Fitting a nanobody to the strands of VirB7

The nanobody in this study covers a largely hydrophobic patch of strands and adjoining loops on VirB7, a putative lipoprotein of a bacterial type IV secretion system. All structures and binding effects described here are computed predictions, not measurements.

Target sequence: MKKRYLIITVLILLLSGCNKVTKENYDKIESGMSYNEVVEVLGKPKGCSETLGISNCEWKNDDAMIAITFISNQVTIAVAHGLK

Starting nanobody: QVQLVESGGGSVQAGGSLRLSCAASGTLSNYLGVGWFRQAPGKEREGVAALFPKYGLRYYADSVKGRFTVSLDNAKNTVYLQMNSLKPEDTALYYCAAINILVSESPLLQLHDYWGQGTQVTVSA

Numbering runs sequentially along each chain, not by an antibody scheme. At the start, the binder's Phe37, Ala50 and Tyr59 gather around target Leu52, while its Leu32, Phe52, Tyr55 and Leu57 meet target Ile71. Of its three binding loops, CDR1 to CDR3, the third reaches target Thr51, Ile54, Asn56 and Met65. Each trial alters the best design so far and is compared with it.

Q: Binder Pro107, in CDR3, rests against target Met65. What comes of changing Pro107 to Gly?

A: The variant scores above the starting design, and the change is kept. Gly107 only grazes target Met65 and Ala67, but binder Leu108 gains contact with target Ala67, Ile68 and Thr69. A freer backbone probably lets this neighbour settle onto the strand.

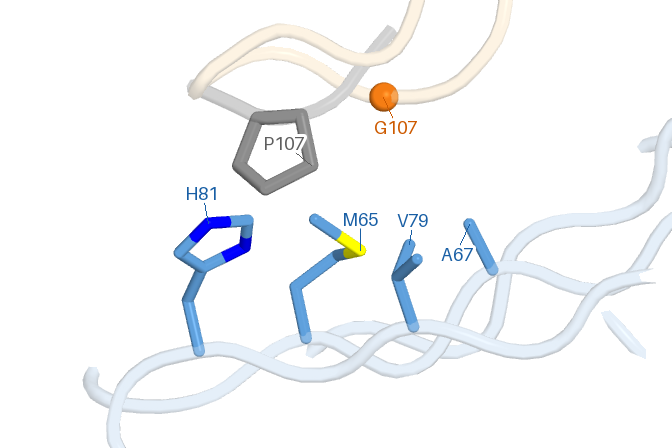
Pro107 to Gly, with the old side chain in gray, the new residue in orange, and target Met65, Ala67, Val79 and His81 in blue. Dashes in these pictures mark polar contacts in a single prediction; some don't hold up in repeat predictions, and the text doesn't count them.

Q: Binder Gly107 lies lightly against target Met65 and Ala67. How does Gly107 to Lys fare?

A: It is predicted to bind far worse, so glycine stays. No reliable bound arrangement emerges. The loop may need glycine's small size or flexibility, which neither lysine nor proline offers.

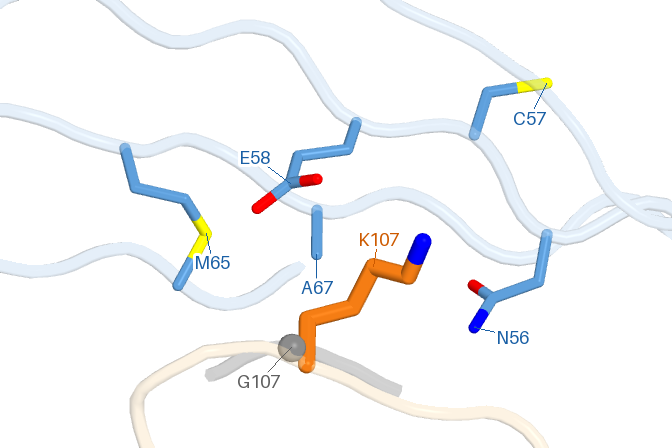
Gly107 to Lys, with target Asn56, Glu58, Met65 and Ala67.

Q: Binder Leu108 covers target Ala67, Ile68, Thr69 and Val79. What follows from Leu108 to Pro?

A: The variant underperforms in silico and is set aside. Its placement on the target is uncertain, but proline's ring plausibly restricts the shape CDR3 can take here.

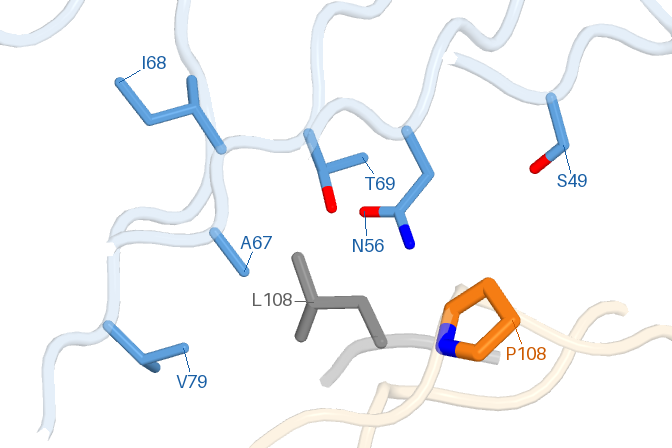
Leu108 to Pro, near target Ala67, Ile68, Thr69 and Val79.

Q: Earlier in CDR3, binder Ile101 leans on target Thr69 and Ile77. What does Ile101 to Ser do?

A: It scores far below the best design so far and is dropped. The complex cannot be modelled with confidence. A small polar side chain probably leaves bare the surface that isoleucine covers.

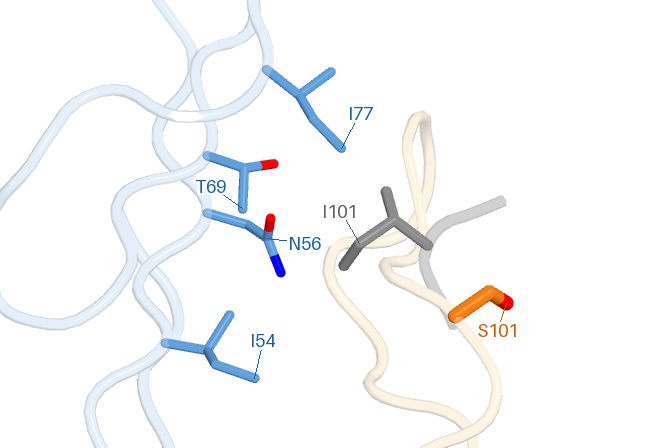
Ile101 to Ser, with target Ile54, Asn56, Thr69 and Ile77.

Q: In CDR1, binder Leu32 touches target Ile71. How does Leu32 to Phe compare?

A: This design is predicted to bind better, and Phe32 is carried forward. The ring spans target Ile54, Thr69, Ile71 and Ile77, and this broader hydrophobic cover is the likely benefit. CDR3 adjusts too: binder Ile99 gains target Ile54, and binder Leu109 takes over target Ala67 and Ile68 from Leu108, which also leaves target Thr69.

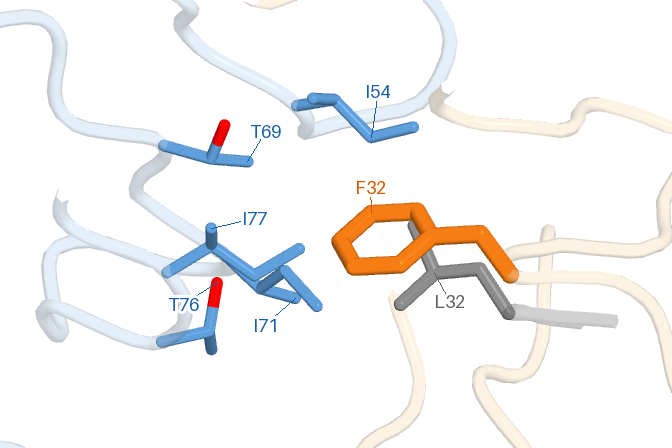
Leu32 to Phe, with target Ile54, Thr69, Ile71 and Ile77.

Q: Binder Ile101 still sits against target Thr69 and Ile77. What about Ile101 to Trp?

A: It underperforms by a wide margin in silico, and isoleucine remains. Trp101 meets target Asn56 and Thr69 but loses Ile77, while binder Leu109 comes off target Ala67 and Ile68. Together with the serine result, this suggests a space suited to a medium-sized hydrophobic group.

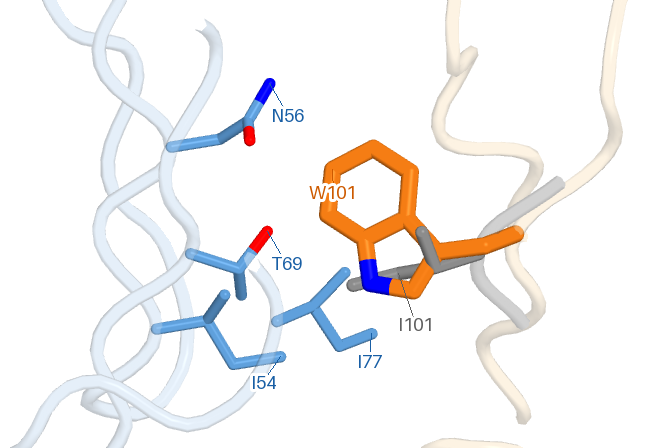
Ile101 to Trp, beside target Ile54, Asn56, Thr69 and Ile77.

Q: Binder Ile99, also in CDR3, contacts target Leu52 and Ile54. What is the effect of Ile99 to Ala?

A: Predicted binding is far worse, and the change is discarded. There is no dependable model of the complex, though alanine is presumably too short to bridge these two nonpolar side chains.

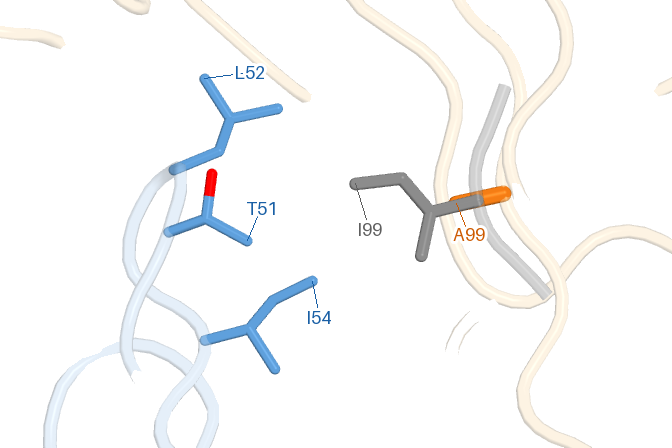
Ile99 to Ala, with target Thr51, Leu52 and Ile54.

Q: Binder Phe32 lies across target Ile54, Thr69, Ile71 and Ile77. Where does Phe32 to Met lead?

A: The variant scores below the best design so far, which keeps Phe32. Methionine holds only target Ile71. Binder Ile99 also loses target Ile54, and binder Leu109 loses target Val79. Like leucine, methionine seems to lack the breadth of a flat ring.

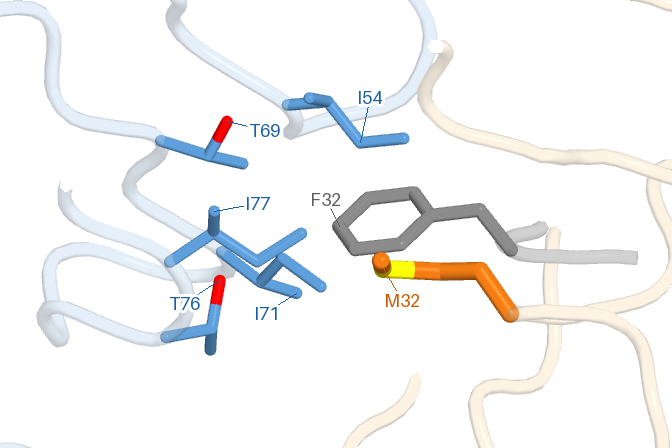
Phe32 to Met, near target Ile54, Thr69, Ile71 and Ile77.

Q: With binder Ile99 against target Leu52 and Ile54, how does Ile99 to Val turn out?

A: It scores far below the isoleucine version and is not kept. Val99 loses target Leu52 and only brushes Ile54, and binder Leu109 loses target Ile68. Valine is similarly branched and hydrophobic but one carbon smaller, so reach appears to matter.

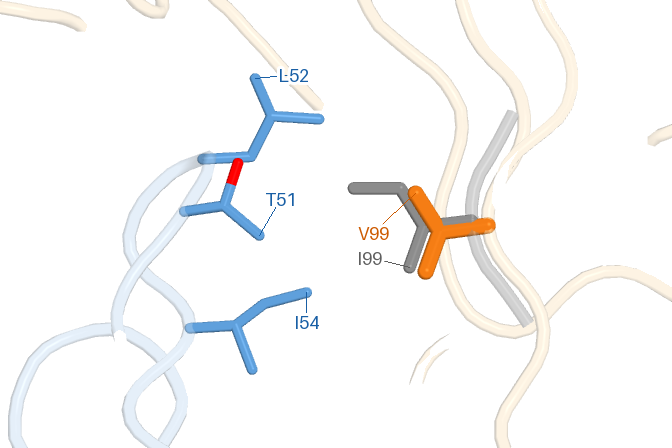
Ile99 to Val, beside target Thr51, Leu52 and Ile54.

Q: At the same binder position, facing target Leu52 and Ile54, what does Ile99 to Arg bring?

A: This variant is predicted to bind far worse, leaving Ile99 in place. It cannot be positioned reliably on the target. Length alone seems insufficient, probably because a charged group is costly to bury among nonpolar side chains.

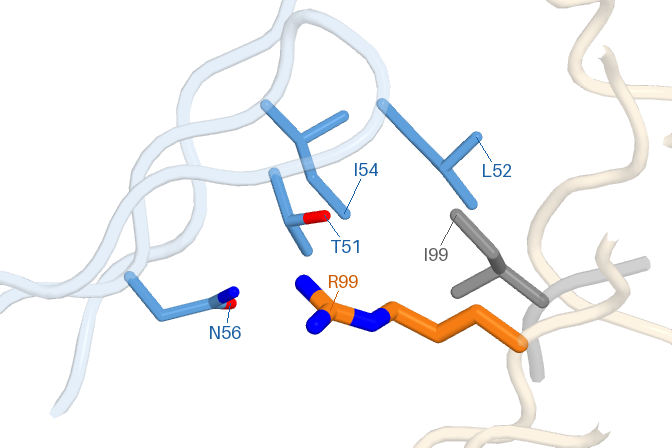
Ile99 to Arg, with target Thr51, Leu52, Ile54 and Asn56.

Q: In CDR2, binder Tyr59 lies over the target loop at Leu52 and Gly53. What happens with Tyr59 to Lys?

A: The design heavily underperforms in silico and is dropped. Its contacts are too uncertain to read. A flexible, charged chain is probably a poor substitute for a ring that can lie against leucine and the exposed backbone of glycine.

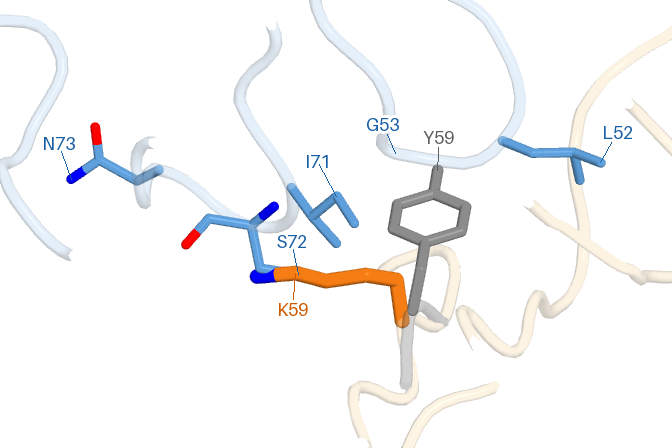
Tyr59 to Lys, laid onto the earlier design's pose, with target Leu52, Gly53, Ile71 and Ser72.

Q: In CDR3, binder Leu108 now only skims target Glu58 and Met65, and binder Leu111 touches target Ile54. What comes of pairing Leu108 to Gly with Leu111 to Asn?

A: The pair outperforms the best design so far in silico, and both changes are kept. Asn111 forms a hydrogen bond to target Asn56, Gly108 grazes target Glu58, Met65 and Ala67, and binder Phe32 adds target Thr76. The paired amides may help, as may shedding a little-used leucine, but this trial cannot separate the two.

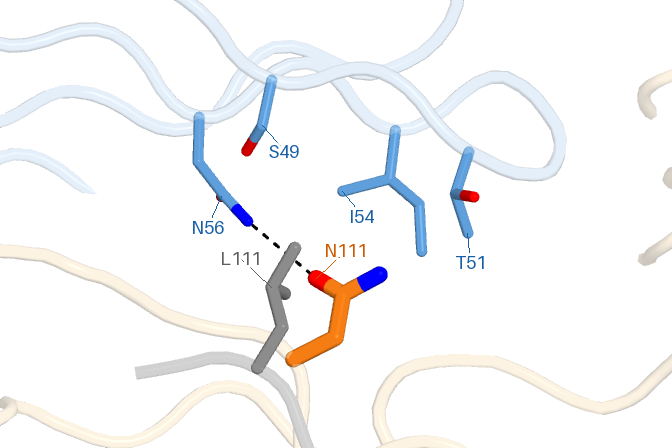
Leu111 to Asn, with target Ser49, Thr51, Ile54 and Asn56.

Q: Binder Tyr55, in CDR2, presses on target Ile71 and Thr76. How does Tyr55 to Thr fare?

A: It is predicted to bind worse, so tyrosine stays. Threonine makes only faint contact with the same two residues, which suggests that the ring's reach is useful.

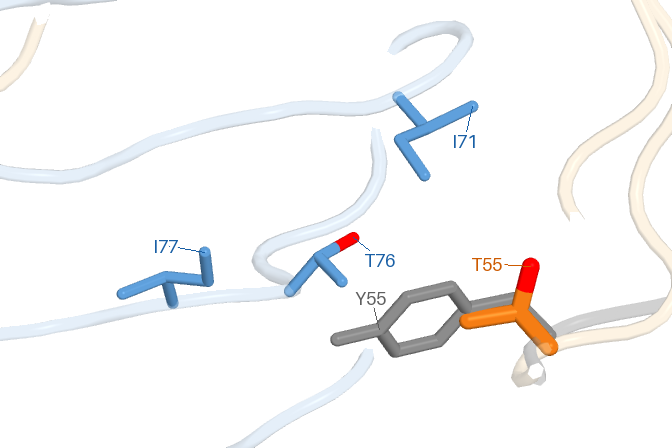
Tyr55 to Thr, near target Ile71, Thr76 and Ile77.

Q: Binder Gly108 has glancing contact with target Glu58, Met65 and Ala67. What does Gly108 to Ser do?

A: The two versions score about level, and Gly108 is retained. Serine makes the same light contacts, so this position apparently has room for a small side chain without gaining from it.

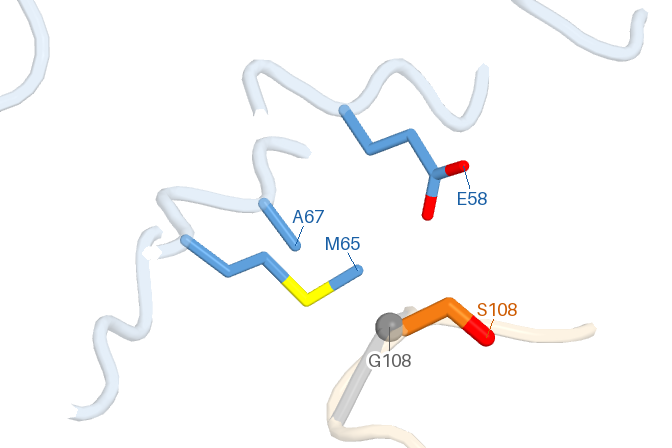
Gly108 to Ser, with target Glu58, Met65 and Ala67.

Q: Binder Asn111 is hydrogen-bonded to target Asn56. What follows from Asn111 to His?

A: The variant scores far below the best design so far and is set aside. His111 rests on target Thr51 without the hydrogen bond, and binder Ile101 loses target Thr69. This supports a role for the amide pairing, although histidine's bulk may also disturb the loop.

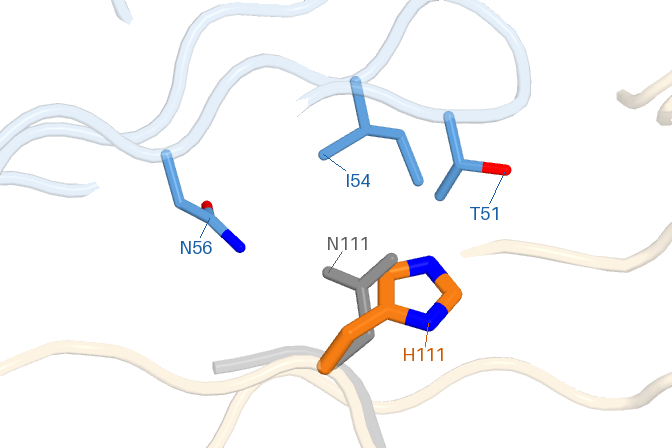
Asn111 to His, beside target Thr51, Ile54 and Asn56.

Q: Binder Phe52, in CDR2, bridges target Ile54 and Ile71. How does Phe52 to Met compare?

A: It is predicted to bind far worse and is discarded. No trustworthy arrangement of the complex is found. Methionine is hydrophobic too, so the missing feature may be a rigid, flat face against the two isoleucines.

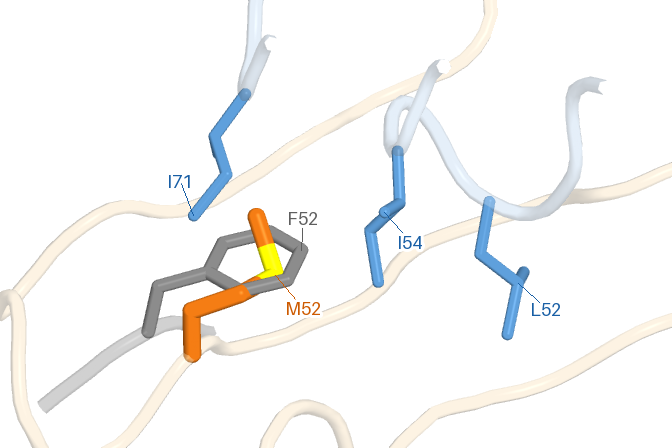
Phe52 to Met, with target Leu52, Ile54 and Ile71.

Q: Binder Phe52 meets target Ile54 and Ile71, and binder Tyr59 covers target Leu52 and Gly53. What about Phe52 to Tyr together with Tyr59 to Val?

A: The combination underperforms in silico, and neither change is kept. Tyr52 retains both isoleucines and adds a hydrogen bond to the backbone of target Leu52, while Val59 keeps Leu52 but loses Gly53. Target Ile54 passes from binder Ile99 to Ile101, binder Phe32 loses target Thr69, and binder Leu57 loses target Gln74. Lost packing may outweigh the new bond, but neither change can be blamed alone.

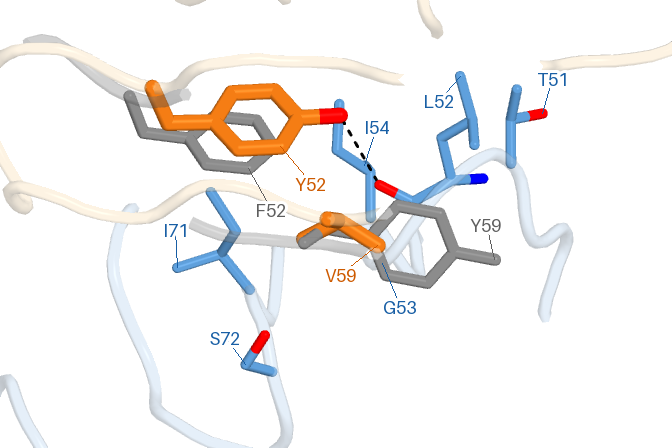
Phe52 to Tyr and Tyr59 to Val, with target Leu52, Gly53, Ile54 and Ile71.

Q: Binder Asp113, in CDR3, has no consistent contact with the target. What is the effect of Asp113 to Tyr?

A: The variant scores above the best design so far, and the change is kept. Tyr113 just brushes target Thr51, and binder Asn111 gains contact with target Ile54. These small differences do not clearly explain the gain, which may come indirectly from the loop's shape.

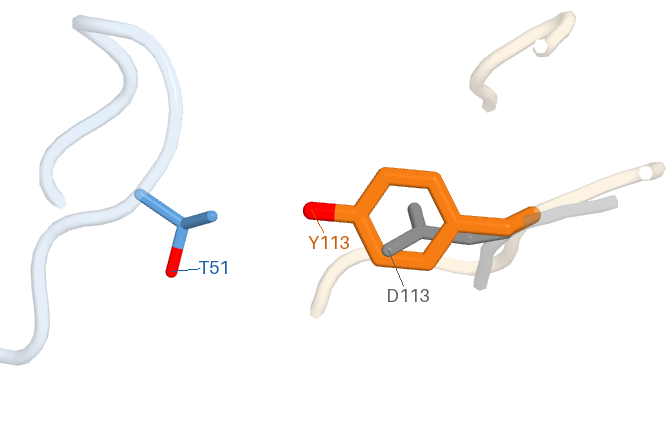
Asp113 to Tyr, with target Thr51.

The best design overall carries Leu32 to Phe, Pro107 to Gly, Leu108 to Gly, Leu111 to Asn and Asp113 to Tyr. It is predicted to bind far better than the start, and its interface is modelled with confidence.

Final nanobody: QVQLVESGGGSVQAGGSLRLSCAASGTLSNYFGVGWFRQAPGKEREGVAALFPKYGLRYYADSVKGRFTVSLDNAKNTVYLQMNSLKPEDTALYYCAAINILVSESGGLQNHYYWGQGTQVTVSA

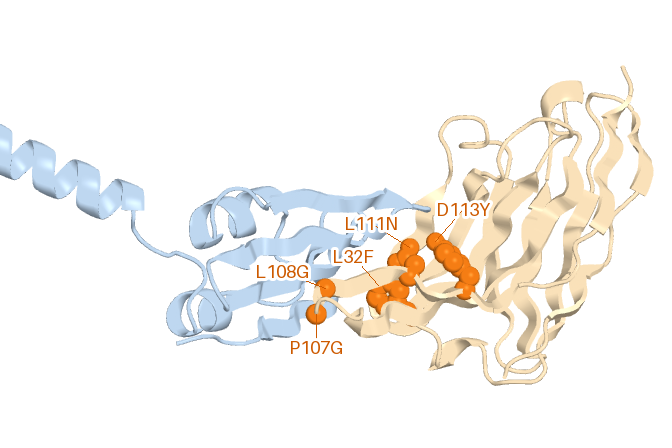
The whole final complex, with the target in pale blue, the binder in pale orange and the side chains that differ from the start as orange spheres.

Against this target, the predictions favor close hydrophobic cover of Leu52, Ile54, Ile71 and Ile77. On the binder, aromatic rings supply much of it: Phe32 and Phe52 across the isoleucines, Tyr55 at target Ile71 and Thr76, and Tyr59 over the target loop. Binder positions 99 and 101 do best with isoleucine among the residues tried. Binder Phe37, Ala50, Leu57 and Leu109 complete the packing, though no trial tests them.

Further along CDR3, the predictions favor glycine at 107, accept glycine or serine at 108, and prefer Asn111, paired with target Asn56, over histidine, and Tyr113 over aspartate. They argue against proline at 107 or 108, charged side chains at 59, 99 or 107, swapping the interface rings for smaller or more flexible groups, and either shrinking or enlarging the binder's Ile99 and Ile101.